Minibinder design against a Gemmataceae lipocalin-like protein

A phenylalanine at the end of a strand, just before a short loop, marks the binding site on this target, a lipocalin-like domain-containing protein from Gemmataceae. The site is mostly strands bearing nonpolar side chains, with charged residues among and around them. All structures and binding outcomes here are computed predictions, and none comes from an experiment.

Target sequence (possibly one domain of the protein): MRTLLGLGIVLAVVCGAHAADEKKLDAKKLVGKWEPVNPKKGEAMVMEFTKDGKLTVTGDMGGKELKIEGTYTLEGDKLSFVLKFMDNEIKETVTLTKLTDDEMEGKDKGGKVESFKKVKPK

Starting binder, a helical protein of 91 residues: SNEIEKEIKELLEEAKEDLEALEELIKILAKIDAGFYIIEILMKIHYNKVSIEDIIKELEKKGADKKDIEKIKKKLEEHKEETNEALKANN

In silico complex, binder last:
């Protein structure tokens, strides 16, 4: 039961009294609004992650608005979210392969990558 | 399952049958790992921009269980026959 990383030597485990994953992403960078780099089907879609752990997806096509509400957590490089849609909860987990102030990329279990760009205020 | 109470009321409106197939689809979507792509699918369903058949093809590519997919296909076939009649009456 002692599976300390085994590397032992540098004891990176020690310096990370907080988490073992070396790729700990900064959740503050995730907070905000994001839109797809390549929007599909020509529609506006924005994901908003709040500091309170809420996720809101909004879309608009021809004046018709959609809002999907949910929650998220970011642990290491794993972003997990739950969306509520038509009385169902849909849970997903993606591995964020990039998270900067302006860019986010996520990969699902099947290896599909989606890229998003931070929505810039004017 | 549920009240397939087909009793007398001939199945009626298209909307109710659509909703059942859509609910089954959404339950299947909740079982697969679609990542961010799930959001695109949910928006397309909401805006009626893609047929359920197109979504089924994507589910097959994502490895959804074939029994679940066949269940949806079966409901879709039943629904198409009923919808055709409702559409003729509506238009």
């Amino acid at each position: 039961m002692r599976t300390l990383l085994g590397l032992g030597i540098v004891l990176a485990v020690v310096c990370g009294a907080h988490a073992a994953d070396e790729k700990k992403l900064d959740a503050k960078k995730l907070v905000g609004k994001w839109e797809p780099v390549n929007p599909k089907k020509g529609e506006a879609m924005v994901m908003e992650f709040t500091k309170d752990g809420k996720l809101t997806v909004t879309g608009d096509m021809g004046g018709k608005e959609l809002k999907i509400e949910g929650t998220y957590t970011l642990e290491g490089d794993k972003l997990s979210f739950v969306l509520k849609f038509m009385d169902n909860e849909i849970k997903e987990t993606v591995t964020l392969t990039k998270l900067t102030d302006d860019e986010m990329e996520g990969k699902d279990k099947g290896g599909k990558v989606e890229s998003f760009k931070k929505v810039k205020p004017k | 399952s549920n009240e397939i109470e087909k009793e007398i009321k001939e199945l009626l409106e298209e909307a109710k049958e659509d909703l059942e197939a859509l609910e089954e689809l959404i339950k299947i979507l909740a079982k697969i790992d679609a990542g961010f792509y799930i959001i695109e699918i949910l928006m397309k369903i909401h805006y009626n921009k893609v047929s359920i058949e197109d979504i089924i093809k994507e589910l097959e590519k994502k490895g959804a269980d074939k029994k679940d997919i066949e269940k949806i296909k079966k409901k879709l076939e039943e629904h198409k026959e009923e919808t055709n009649e409702a559409l003729k009456a509506n238009n």

The landmark phenylalanine is target F85. Helix 2 of the starting binder lies along the strands, placing its F36, I38, I39, L42 and M43 against nonpolar side chains, while helix 1 rests near target F85, M86 and N88. Each design mutates the best binder so far, called the incumbent, and is compared with it.

1. H46->L/Y47->Q is predicted to bind better and becomes the incumbent. Both positions are on helix 2. L46 keeps the histidine's contacts with target L66 and F85 and also reaches target I68, a patch that plausibly suits a fully nonpolar side chain. Y47 hydrogen-bonds to the backbone of target G59, D60, K64 and L66, whereas the smaller Q47 keeps only the bond to D60 and some packing on L66. Improved nonpolar packing may outweigh the lost bonds, but the two mutations cannot be judged separately.

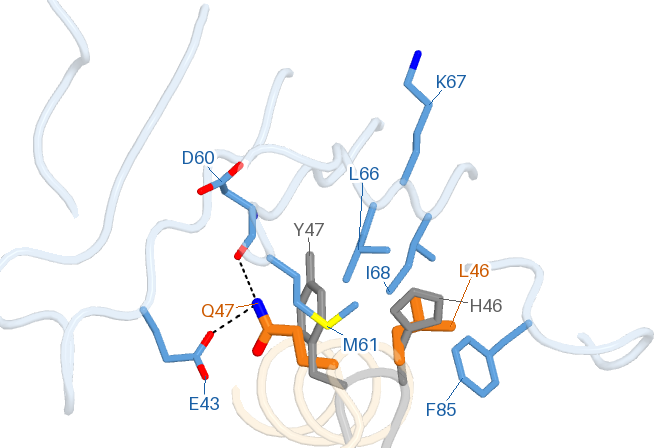
H46->L and Y47->Q near target D60, M61, L66, I68 and F85, with old side chains in gray, new ones in orange and target residues in blue. Each close-up shows one of several predicted models, with close polar atoms joined by dashes; the text goes by what most predictions agree on, which may be fewer bonds.

2. G35->N comes out far behind in the prediction and is dropped. G35 sits in the loop leading into helix 2 and hydrogen-bonds through its backbone to target E92. With asparagine there, the model cannot place the binder reliably. Glycine takes little room and allows unusual backbone angles, so the likely cause is a side chain crowding this close approach or disturbing the turn.

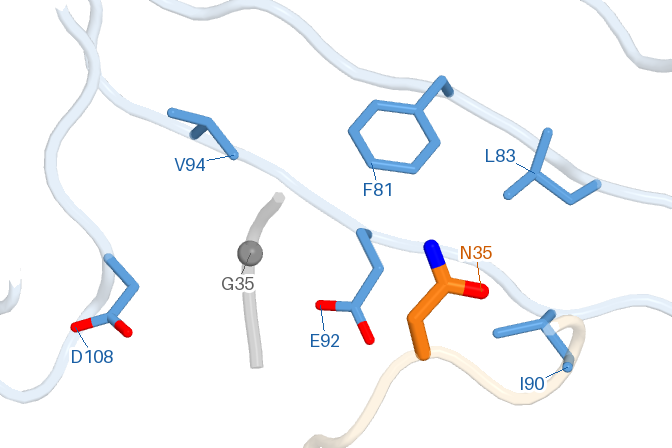
G35->N laid onto the earlier design's pose, near target F81, I90, E92 and V94.

3. With I38->N/I39->W/M43->Y, predicted binding is far weaker, and the incumbent stays. All three positions are on helix 2. In the incumbent, I38 lies against target F81, I90 and E92; I39 against target M45, M47, V57, F81 and L83; and M43 against the target's V57 to G59 stretch, L66 and I68. The variant has no dependable docking arrangement. Asparagine brings a polar group onto a largely greasy surface, and the two large rings may not fit where aliphatic side chains do. Any of the three could be responsible.

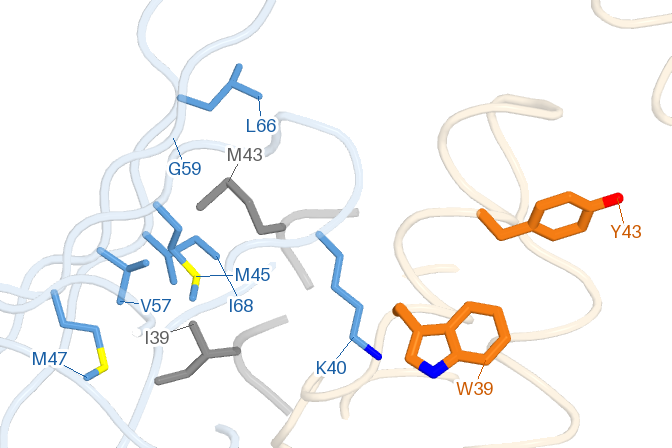
I39->W and M43->Y laid onto the earlier design's pose, near target M45, M47, V57, L66 and I68.

4. F36->N/Y37->D/Q47->Y underperforms by a wide margin in silico and is discarded. Binder F36, at the start of helix 2, fills a pocket lined by target M47, L79, F81, V94, L96, M104 and F116. Its neighbor Y37 only grazes target K112 and E114, and the change at 47 restores the starting tyrosine. No trustworthy complex emerges. Putting a small amide into a hydrophobic pocket is the most plausible cause, though that mutation is not isolated.

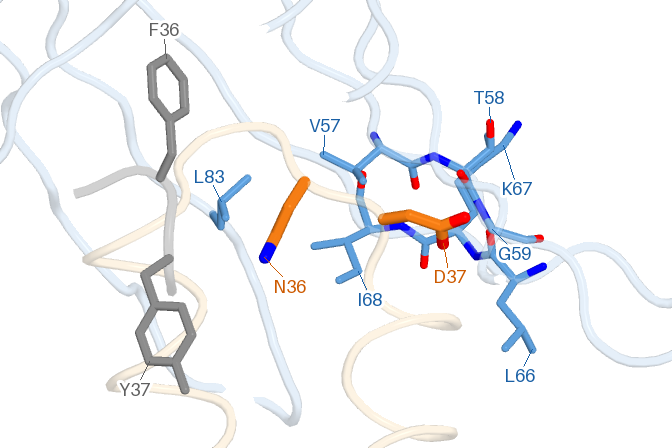
F36->N and Y37->D laid onto the earlier design's pose, with target V57, L66, I68 and L83 among the residues drawn.

5. A34->Y/Q47->L leaves predicted binding about the same and is not kept. Loop residue 34 holds its hydrogen bond to target E92, as a bond made through the backbone can despite a new side chain. L47 gives up the glutamine's bond to the backbone of target D60, keeps its packing on target L66 and adds target M61. This looks like an even trade of a polar contact for a nonpolar one, unless the two mutations offset each other.

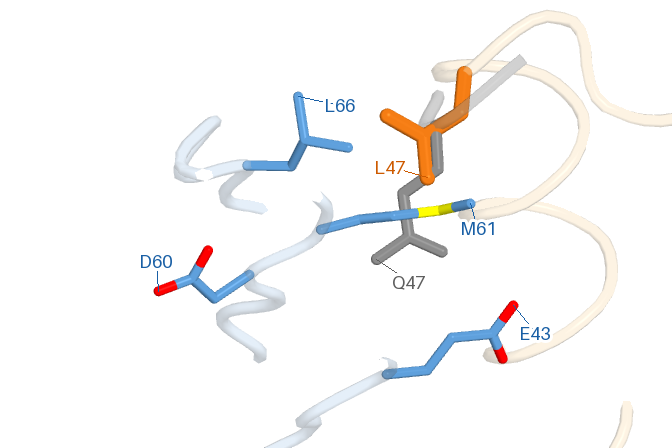
Q47->L beside target D60, M61 and L66.

6. E23->K is a better predicted binder and takes over as the incumbent. E23, on helix 1, has no lasting contact with the target, while K23 rests against target M86. The long hydrocarbon stem of lysine suits a methionine neighbor, and a positive charge may be more welcome near the loop carrying target D87, although no salt bridge appears. Elsewhere, binder I8 gains target F85 and binder L42 gains target I68, while binder I26 loses target M86 and binder M43 loses target L66.

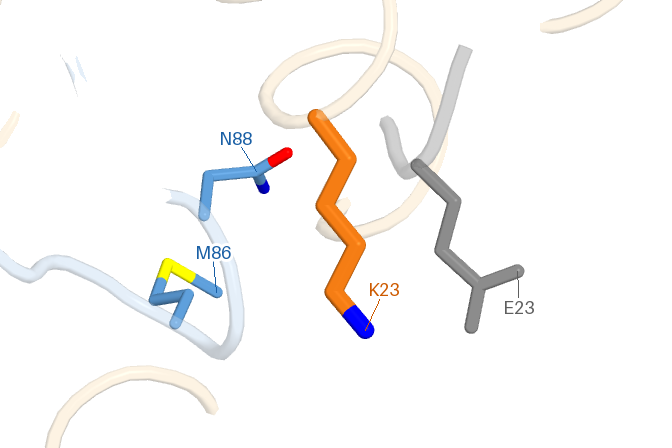
E23->K beside target M86 and N88.

7. I38->L comes out about level in the prediction, so isoleucine stays. Leucine keeps the contacts from this helix 2 position to target I90 and E92 but no longer reaches target F81. The two side chains match in size and greasiness, which probably explains why the change in branching is tolerated in this background.

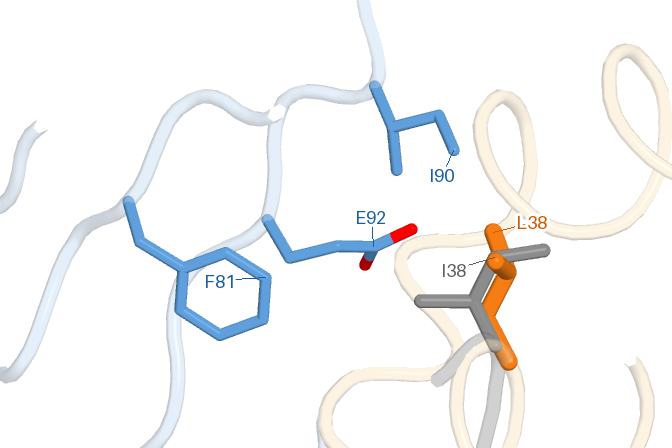
I38->L beside target F81, I90 and E92.

8. F36->N/I38->Y is predicted to bind far worse and is rejected. The model finds no convincing placement for the binder. Asparagine again removes the ring from the pocket around target L79, V94 and F116, while tyrosine adds bulk where isoleucine meets target F81, I90 and E92. The shared mutation with design 4 casts suspicion on N36, but either change could do the damage.

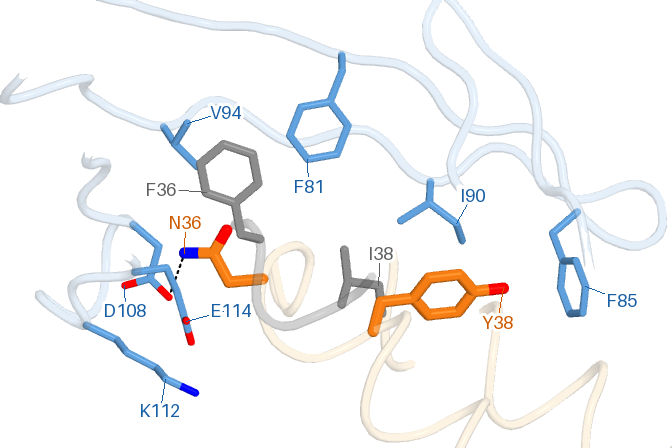
F36->N and I38->Y with target F81, F85, I90, V94 and E114.

9. For L22->A/E40->D, predicted binding is weaker, and the incumbent stands. L22 on helix 1 leans on target M86, and alanine loses that contact, though binder I26 picks it up. On helix 2, E40 lies near the like charges of target E43 and E114; the shorter D40 is clear of E114 but still close to E43. Binder I8 also loses target F85. Reduced nonpolar packing by helix 1 is a reasonable explanation, but the aspartate may contribute.

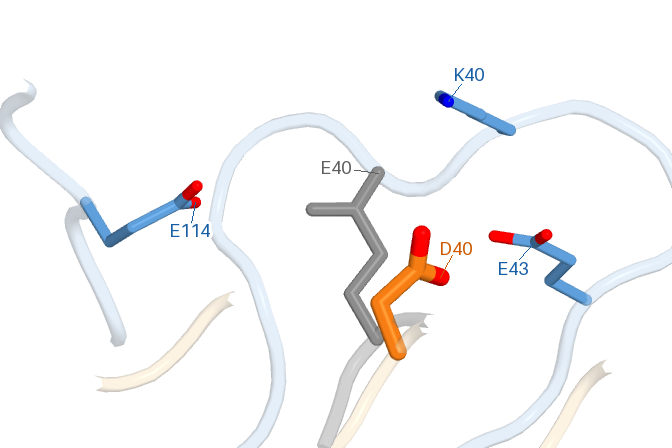
E40->D near target K40, E43 and E114.

10. E5->A/L19->M/F36->Y is a much poorer predicted binder and is set aside. On helix 1 of the incumbent, E5 sits near the like charge of target D87, and L19 just brushes target M86. The variant cannot be docked with any certainty. Because those two contacts are marginal, the likelier cause is tyrosine's hydroxyl, which would need both room and a hydrogen-bond partner in the greasy pocket that F36 occupies. This remains an inference, since three residues change together.

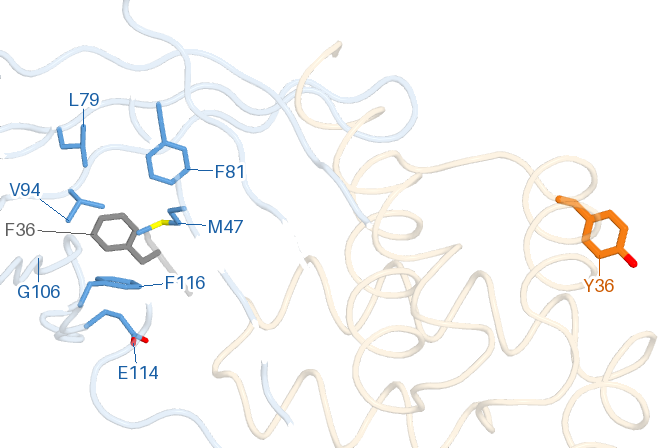
F36->Y laid onto the earlier design's pose, among target M47, L79, F81, V94 and F116.

11. L87->I makes no appreciable difference to predicted binding and is not adopted. Position 87 is on helix 3, and in this pose neither side chain stays in touch with the target. Little effect is expected from a conservative swap away from the interface.

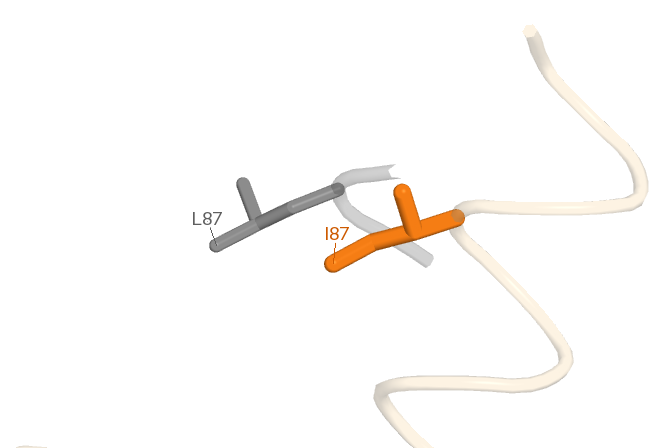
L87->I, with no target residue close enough to be drawn.

12. A34->G/Y37->E outperforms the incumbent in silico and replaces it. G34 keeps the backbone hydrogen bond to target E92 and may let the loop settle more easily. Where Y37 only skims target K112 and E114, E37 packs against K112, a lysine of complementary charge. It also comes near the acidic target D108 and E114, so the charge picture is mixed. Binder I8, I26 and M43 gain target M61, M86 and L66, respectively. Neither mutation can take the credit alone.

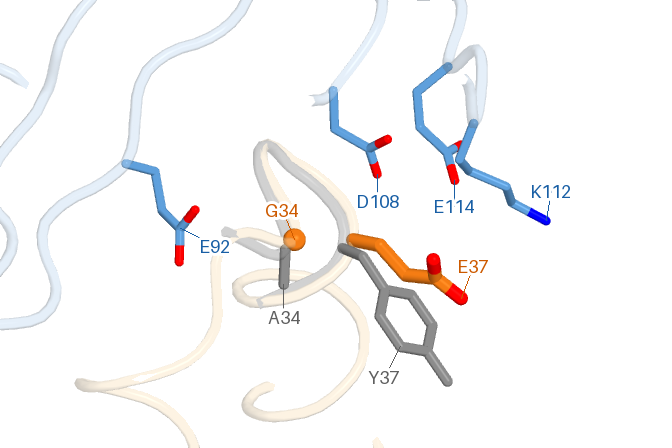
A34->G and Y37->E near target E92, D108, K112 and E114.

13. I38->L/T83->I falls far behind in the prediction and is not carried forward. In the incumbent, I38 touches target I90 and E92, while T83 on helix 3 makes no persistent target contact. The variant yields no reliable complex, which these contacts do not explain. Leucine at 38 is neutral in design 7, so the cause may be I83, the combination, or a lower tolerance for leucine now that positions 34 and 37 have changed.

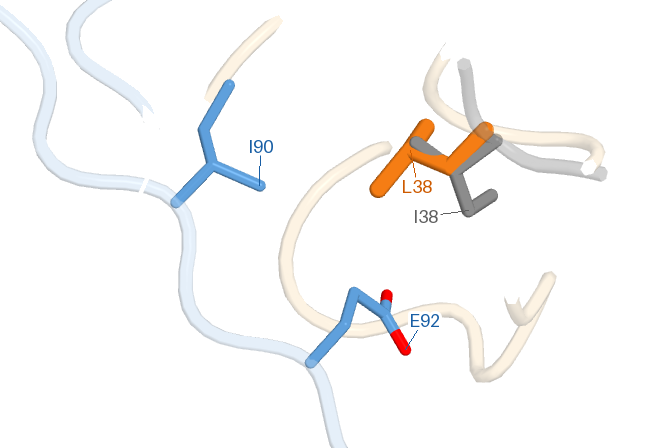
I38->L beside target I90 and E92.

14. E7->T is predicted to bind worse, so glutamate stays. E7 on helix 1 lightly touches target M61 and K64, whereas T7 only grazes target L66. Binder I8 loses target M61, and binder Q47 loses a hydrogen bond to the backbone of target A44, although helix 2 gains packing on target I68 and I90. Threonine removes a possible attraction to K64 and is a poorer helix former, but such light contacts leave the reason uncertain.

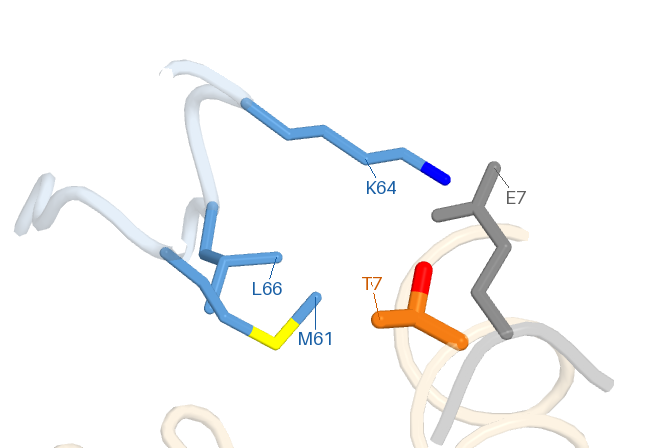
E7->T near target M61, K64 and L66.

15. With K49->I/S51->L/L87->I, predicted binding is far stronger, and the design becomes the incumbent. The binder shifts on the target. On helix 2, K49 had rested on target G42 and S51 had no regular contact; I49 and L51 merely brush target M86 and M61, respectively. I87 on helix 3 now packs against target F85, N88 and I90, while I8 on helix 1 leaves target M61, F85 and M86. L87->I alone is neutral in design 11, so the new nonpolar residues on helix 2 probably help to favor an arrangement that brings helix 3 onto the target. Their individual shares are unknown.

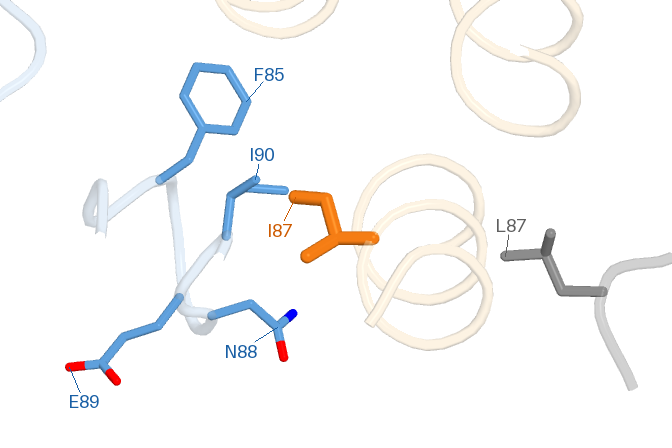
L87->I, with the old binder laid onto the new pose, beside target F85, N88, E89 and I90.

16. K44->R/K88->R is about even with the incumbent in silico and is not kept. Position 44 on helix 2 stays clear of the target with either side chain. On helix 3, K88 packs against target N88, and arginine touches it more lightly. Both swaps preserve a long, positively charged side chain at the margin of the interface, which fits the unchanged prediction.

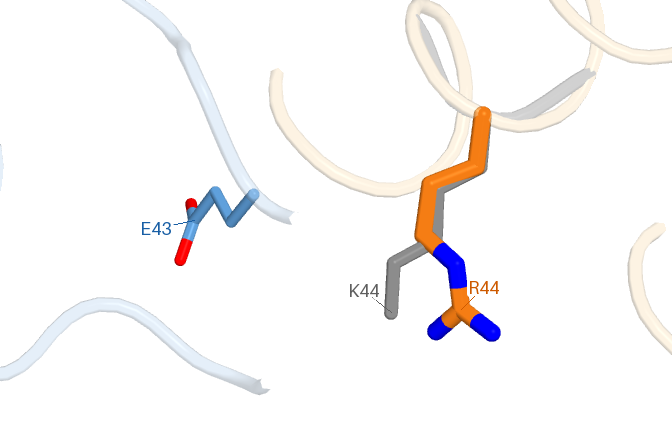
K44->R near target E43.

The best binder overall is design 15, which is predicted to bind far better than the start and has a confidently modelled interface. It carries E23->K/A34->G/Y37->E/H46->L/Y47->Q/K49->I/S51->L/L87->I.

Final sequence: SNEIEKEIKELLEEAKEDLEALKELIKILAKIDGGFEIIEILMKILQNIVLIEDIIKELEKKGADKKDIEKIKKKLEEHKEETNEAIKANN

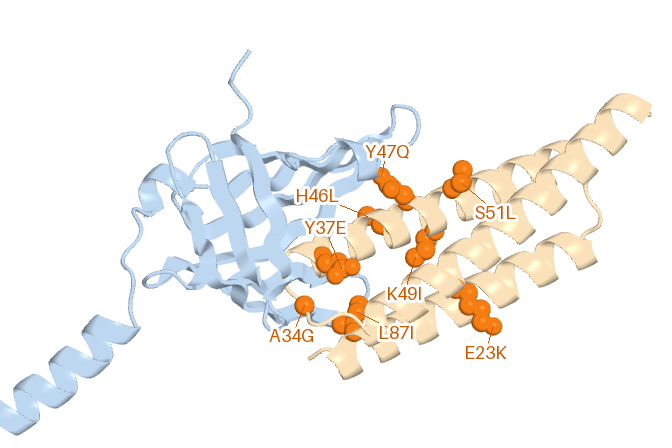
The whole final complex, with the target in pale blue, the binder in pale orange and side chains that differ from the start as orange spheres.

The predictions favor a binder that lays a nonpolar helix face along the target's strands. Binder F36 fills the pocket of target M47, L79, V94, L96, M104 and F116, and glycine at binder 35 brings the backbone up to target E92. Medium-sized nonpolar side chains at binder 38, 39, 42, 43 and 46 cover target V57, L66, I68, F81, L83, F85 and I90. In the best pose, helix 3 joins in, with binder T83 and I87 against target F85; this pose appears with nonpolar residues at binder 49 and 51. Polar partners suit the rim: binder E37 and D54 form salt bridges with target K112 and K64, and binder Q47 and N84 hydrogen-bond to the backbone of target D60 and to target N88. Lysine at binder 23 and glutamate at binder 7 are favored in the earlier pose, though neither is part of the final interface.

The predictions argue against asparagine at binder 35. They also disfavor designs with a polar group at 36, a polar residue at 38, large rings at 38, 39 or 43, or isoleucine at 83, although each of these is seen only alongside other mutations.